# Nanobody design review: SMP-30/Gluconolactonase/LRE-like protein

The target is a bacterial SMP-30/Gluconolactonase/LRE-like region domain-containing protein.

Target sequence: MDRYEGKRLNRPNDVVCKSDGSLWFTDPGLRVPLAERELPYAGVYRIAADGVVTLMADCEYPNGLAFSPDERTLYVANTRWTAYIHAFELDAAGKVLRRRIFADMSSDEPDGVPDGMKVDVEGRVYCTGPGGTWVFAADGRRLGIIRTPEIPANLAFGGPDLKTLFFTARTSIYTLRVTTPGQPHPWYRVRKG

Starting nanobody, numbered sequentially: QVQLVESGGGSVQPGESLRLSCQASGRISDLLTVAWYRQAPGKQRELVARILSTGSEMYGDSAWGRFTISRDNTRNTVYLQMTSLNVEDTAVYYCNGLQIDEEDPEEAYHYWGRGTQVTVSS

Backbone model:
Amino acid sequence: MDRYEGKRLNRPNDVVCKSDGSLWFTDPGLRVPLAERELPYAGVYRIAADGVVTLMADCEYPNGLAFSPDERTLYVANTRWTAYIHAFELDAAGKVLRRRIFADMSSDEPDGVPDGMKVDVEGRVYCTGPGGTWVFAADGRRLGIIRTPEIPANLAFGGPDLKTLFFTARTSIYTLRVTTPGQPHPWYRVRKG
Amino acid sequence: QVQLVESGGGSVQPGESLRLSCQASGRISDLLTVAWYRQAPGKQRELVARILSTGSEMYGDSAWGRFTISRDNTRNTVYLQMTSLNVEDTAVYYCNGLQIDEEDPEEAYHYWGRGTQVTVSS
């Protein structure tokens, strides 16, 4: 009954910019007609500054993605079938050196799936999921769940100090002040000092 | 429907190796992923390893560097090679298969074996 959860209306295809100017995005499967059985093929793709697209890693049902502050780790939410967050350890060129399960997001909660994801400057991972937005330390230990009146599909750090979390839900945007800021957009991180 | 049957469990001493097998009654190539989970008494079930239909492997932290998952489509079997076993590896090991619902690809069927016991004791 995934069509009645609202999450089905949010097509899994998320994107993040890396400090080198490349764009990384998730695609659960390119044009997947049932007769062709292409749905099992899904992955994380990279668009170089020159426009070349490369498959960086295959996945089950990839959606939200975010880099660690040092960009040595890419986190990817797995939205359907099995609830978890993937971690890909990367070299300087973005080649995947290791892939592992960062965190289990299995739950008895009836609503919510691993979807939108962000990482703060201390490396905490925030991912929407069953019952609310799950928060993990960089080592994968769950720190808690931020509960909102509606389960959000995505979130963002905002405000002048990047210390306001915005949660986008079906009917509303909810906000929360936090003590640790989110990561600035990569344009600000690549400026010469 | 797919039936999954685990074998290869047993009792071993710390430092030894075991190879677990998960054999499918249907075509294992029809499964998007095959995974090994384990559950020790009083503990929650945890992922040990997962292999995608593409052959890509991923491991839980407890298995990394010591265990290897592999699949053999001609034998219709997925293996878990376990090395450097220690007492914390004592658990029932379960095979899990994931098959996408062809009529609704947002959904899938999970198949579970009955498990095979691995005991590591001195």

All structures and binding outcomes here are computed predictions, not measurements.

## 1. M58D

The binder's M58, in CDR2, rests against target Y84, H86, R99 and I101. Replacing it with aspartate is predicted to be beneficial, and this variant becomes the best design so far. The aspartate forms a salt bridge with target R99 and a hydrogen bond with H86, which probably gain more than methionine's packing does.

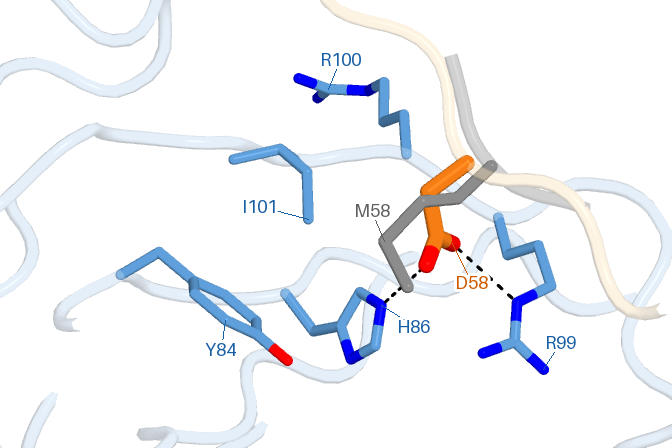
M58D, with the old side chain gray, the new one orange, and target Y84, H86, R99, R100 and I101 blue. In every panel, a dashed line is a polar contact in that particular model; only those that persist from model to model count as bonds in the text.

## 2. E57Q

E57 in CDR2 only grazes target R99. Glutamine is predicted to be neutral and, like any substitution that brings no gain, is not carried forward. It stays just as peripheral, so the charge here probably matters little.

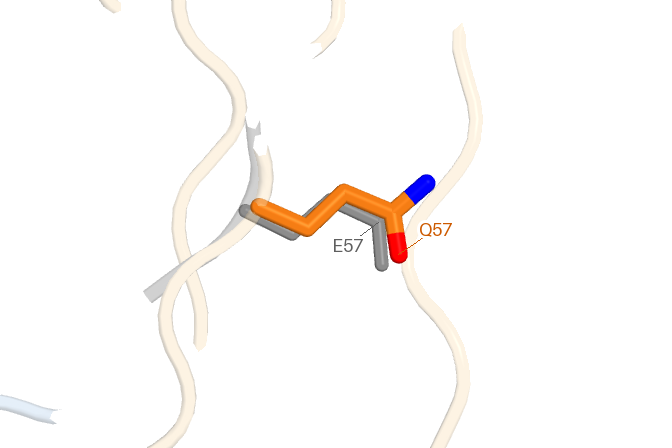
E57Q, with no target residue near enough to draw.

## 3. T54S

T54 in CDR2 lies against target P40 and D58 and hydrogen-bonds to the latter. The serine variant is predicted to bind about as well as the best design so far. It keeps the hydrogen bond but loses the packing, suggesting that threonine's methyl group adds little.

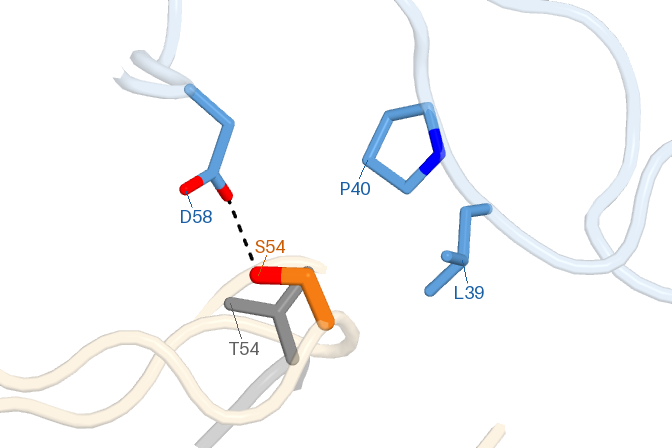
T54S beside target L39, P40 and D58.

## 4. S56D and P105E

S56 in CDR2 hydrogen-bonds to target D58 and contacts R99, while P105 in CDR3 skims target R37 and W81. Together, the substitutions are predicted to destabilize the complex severely. Binder D56 gains a salt bridge to target R99 but sits close to the negatively charged target D58, and binder E105 makes a backbone hydrogen bond to target W81. Repulsion between the aspartates is a plausible cause, though neither substitution is tested alone.

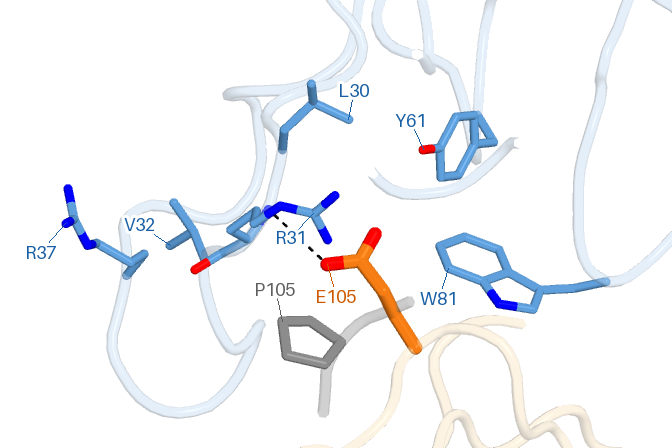
P105E among target L30, R31, V32, R37, Y61 and W81.

## 5. L52N and S56N

In CDR2, L52 contacts target C59, and S56 bonds to target D58 beside R99. This variant is expected to be a much weaker binder. Both asparagines hydrogen-bond to target D58, but the C59 contact disappears, along with some neighboring packing. The polar bonds may not repay the loss of leucine's nonpolar surface, although either substitution could be responsible.

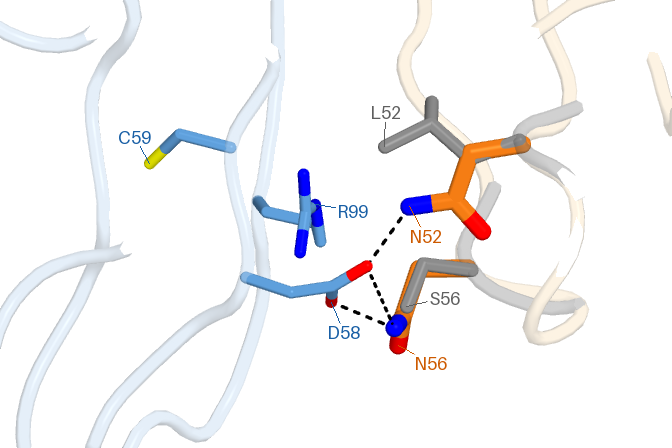
L52N and S56N with target D58, C59 and R99.

## 6. E106Y

E106 in CDR3 forms salt bridges with target R11, R31 and R80, plus hydrogen bonds to Y61, R80 and W81. Tyrosine is predicted to be neutral. It retains only packing against target R80, and the contacts do not explain why so much can be lost at no apparent cost.

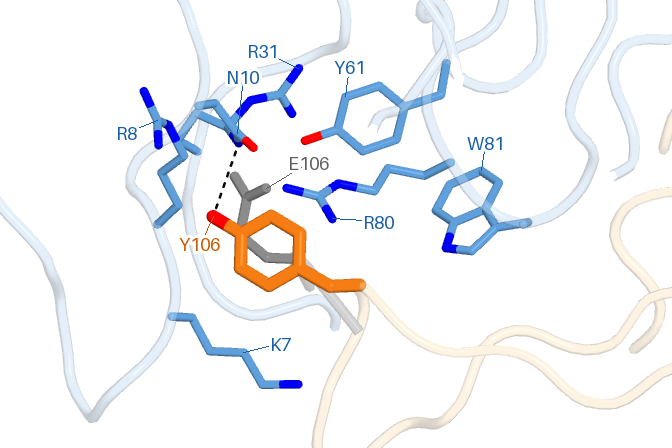
E106Y near target R8, R31, Y61, R80 and W81.

## 7. T54S and E106F

Binder T54 bonds to target D58, while binder E106 pairs with the target's arginine cluster. In silico, the double substitution performs on a par with the best design so far. Serine keeps its bond, and phenylalanine lies against target R11, Y61 and R80 with a backbone hydrogen bond to W81. Position 106 apparently does not need a negative charge.

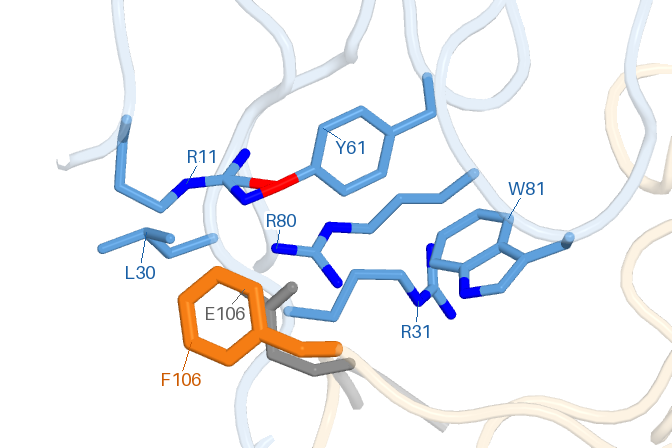
E106F near target R11, R31, Y61, R80 and W81.

## 8. E57Y

Binder E57, at the fringe of target R99, becomes tyrosine. Predicted binding is essentially unchanged. The ring also makes only glancing contact, which suggests that this side chain lies largely outside the interface.

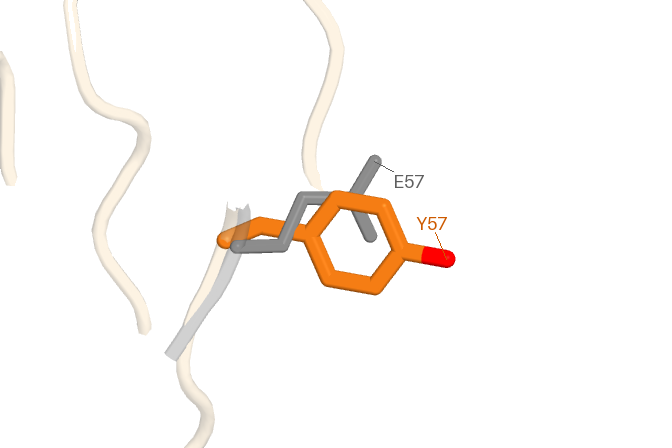
E57Y, with no target residue within drawing range.

## 9. R50Y and L52R

R50 in CDR2 forms a salt bridge with target E60 and a hydrogen bond with Y84, and binder L52 touches target C59. The variant underperforms in silico. Tyrosine rests against target E60, Y84 and I101 without either bond, while the new arginine contacts E60 and approaches the positive R99. The lost salt bridge or the lost leucine packing may be responsible. Repulsion is a less clear explanation, since the original arginine also sits near target R99.

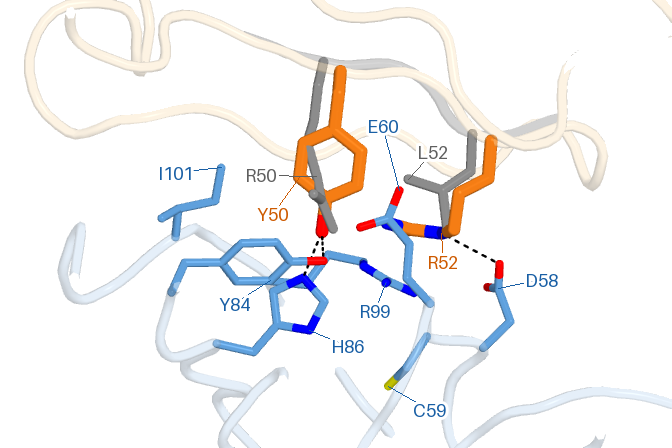
R50Y and L52R facing target C59, E60, Y84, R99 and I101.

## 10. T54F

Binder T54, which touches target P40 and bonds to target D58, becomes phenylalanine. This is predicted to neither stabilize nor destabilize the complex. The ring settles against target R37, E38, L39 and P40, where added packing may offset the lost hydrogen bond.

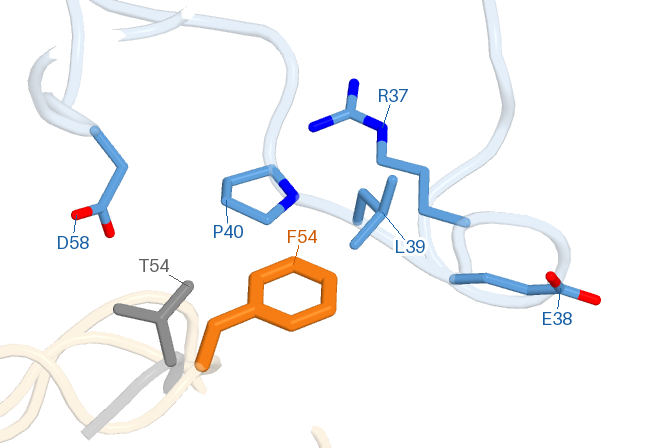
T54F alongside target R37, E38, L39, P40 and D58.

## 11. T33N and P105S

T33 in CDR1 hydrogen-bonds to target E60, while binder P105 hardly reaches target R37 and W81. The pair is predicted to be neutral. Asparagine loses the bond and serine remains marginal. New packing by binder L98 on target E60, and by binder H110 on target W81, may compensate.

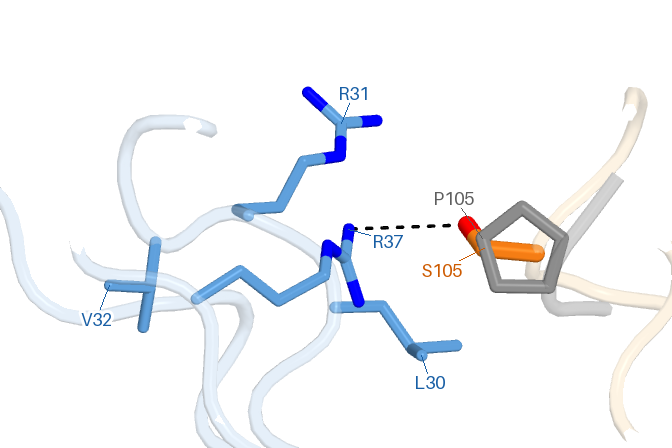
P105S near target L30, R31, V32 and R37.

## 12. T33S and I100L

Binder T33 bonds to target E60, and I100 in CDR3 leans on target W81. This variant outperforms the best design so far in silico, so both substitutions are carried forward with M58D. Serine and leucine keep the same partners, leaving the gain unexplained by the contacts. A subtly better fit at either site is possible.

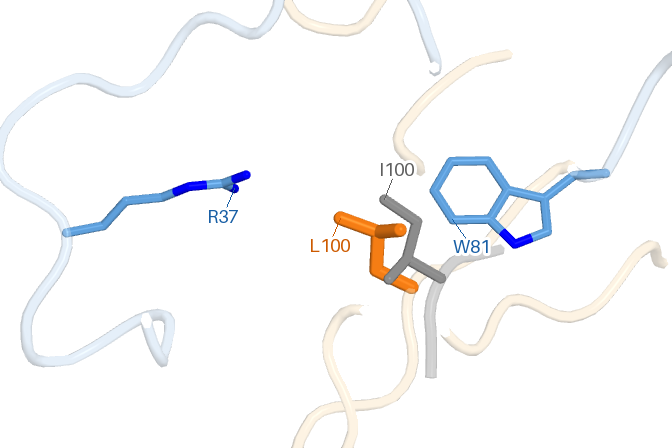
I100L beside target R37 and W81.

## 13. L32R and L52Y

L32 in CDR1 sits against target E60 and W81, and binder L52 against target D58 and C59. The combination is predicted to be strongly deleterious. Arginine instead reaches target Y41 and the backbone of C59, while tyrosine contacts target C59 and E60. One or both sites probably suit a compact nonpolar side chain better.

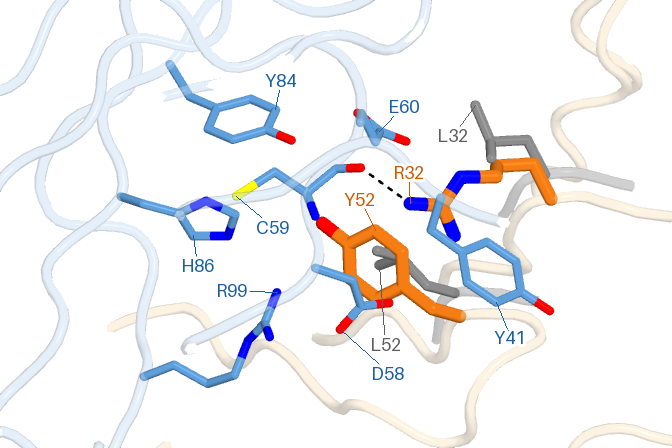
L32R and L52Y around target Y41, D58, C59 and E60.

## 14. S33E and E107A

Binder S33 hydrogen-bonds to target E60, whereas E107 in CDR3 merely brushes target W81. The variant is predicted to bind worse. Alanine stays peripheral, but the new glutamate loses the bond and places its charge beside target E60. That repulsion is the likelier cause, though it is not isolated.

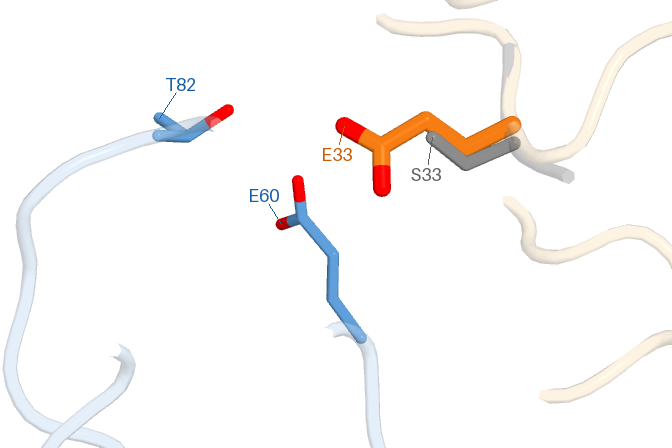
S33E next to target E60 and T82.

## 15. A108Y and H110F

In CDR3, A108 touches target W81, and H110 hydrogen-bonds to target T82 and the W81 backbone. A weaker binder is expected from this pair. Both new rings contact target W81, but histidine's bonds vanish, as does the backbone bond from binder E106 to W81. Aromatic packing seems a poor exchange for these polar contacts.

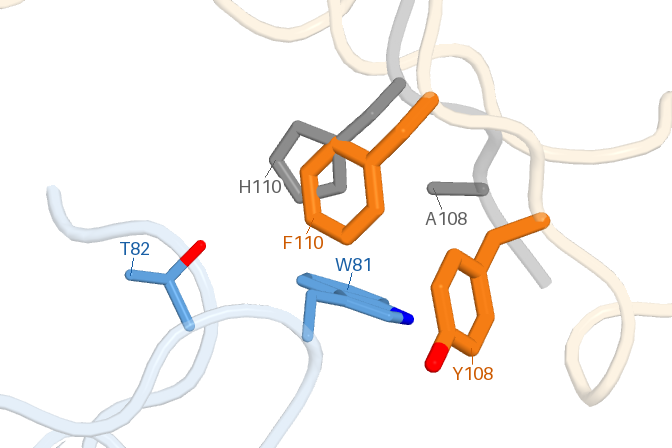
A108Y and H110F with target W81 and T82.

## 16. D58N

The binder's D58 forms a salt bridge with target R99 and a hydrogen bond with H86. Asparagine is predicted to destabilize the complex greatly. It hydrogen-bonds to target R99 and still touches I101, but loses the charge pairing and the H86 contacts. Being similar in size, it probably adds too little packing to replace them.

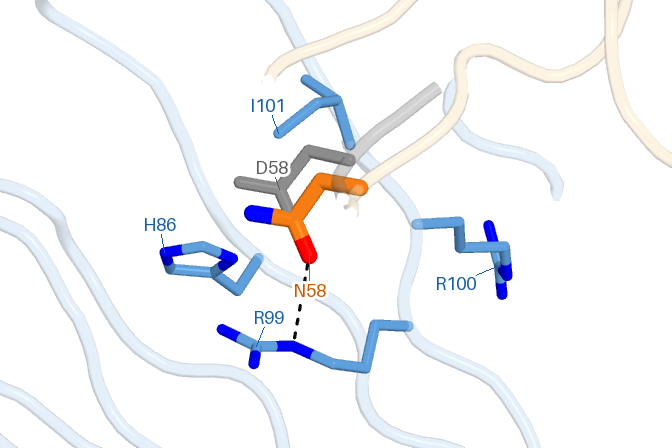
Binder D58N among target H86, R99, R100 and I101.

## 17. T54K and D58Y

Binder T54 contacts target Y41 and bonds to target D58, while binder D58 engages target H86, R99 and I101. The variant is predicted to bind better, and both substitutions are kept. Lysine lies along target Y41, L55 and D58, bonding to the last through its own backbone. Tyrosine fits against target H86, F88 and R99 and hydrogen-bonds to the backbone of target D58. Its reach and ring may more than replace the salt bridge, but the gain can only be assigned to the pair.

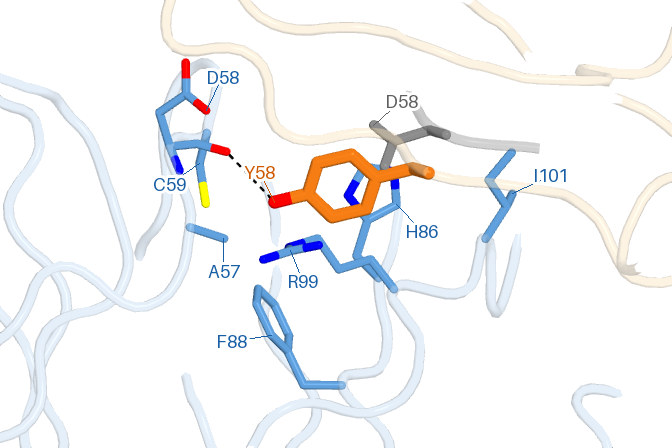
Binder D58Y among target D58, H86, F88, R99 and I101.

## The final design and what the predictions favor

Variant 17 is the best overall. It carries T33S, T54K, M58Y and I100L relative to the start and is predicted to bind far better, with a confidently modelled interface.

Final sequence: QVQLVESGGGSVQPGESLRLSCQASGRISDLLSVAWYRQAPGKQRELVARILSKGSEYYGDSAWGRFTISRDNTRNTVYLQMTSLNVEDTAVYYCNGLQLDEEDPEEAYHYWGRGTQVTVSS

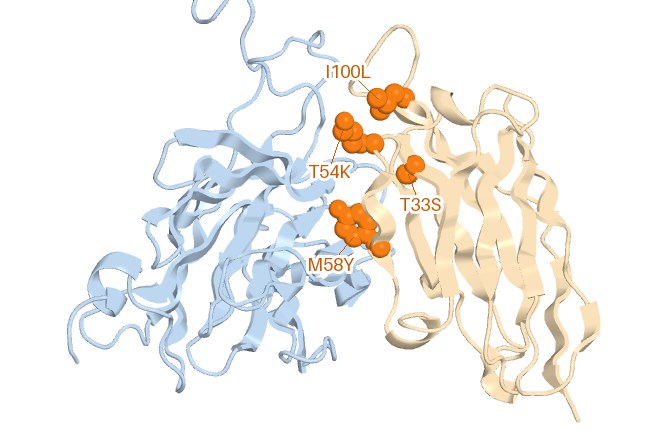
The final complex, with the target pale blue, the binder pale orange and side chains that differ from the start as orange spheres.

The predictions favor an interface built on two target patches. CDR1 and CDR2 meet target D58, C59, E60 and the nearby strands bearing H86 and R99, while CDR3 surrounds target W81. Framework residues L47, D61 and W64 add contacts around target R98 to I101 but are untested.

At the first patch, binder position 58 does best with tyrosine, accompanied by K54, and otherwise prefers aspartate to methionine or asparagine. The favored designs also keep binder R50 paired with target E60, leucines at 32 and 52, and small hydroxyl side chains at 33 and 56. At the second patch, they keep the binder's nonpolar L98, L100 and A108 and its hydrogen-bonding H110. Binder positions 54, 57 and 106 tolerate varied side chains.

The predictions disfavor acidic residues at binder 33 or 56, which face target acids, and polar or bulky replacements for leucines 32 and 52. They also disfavor aromatic substitutions at binder 50, 108 and 110. These warnings all come from paired substitutions, so each position's own share remains uncertain.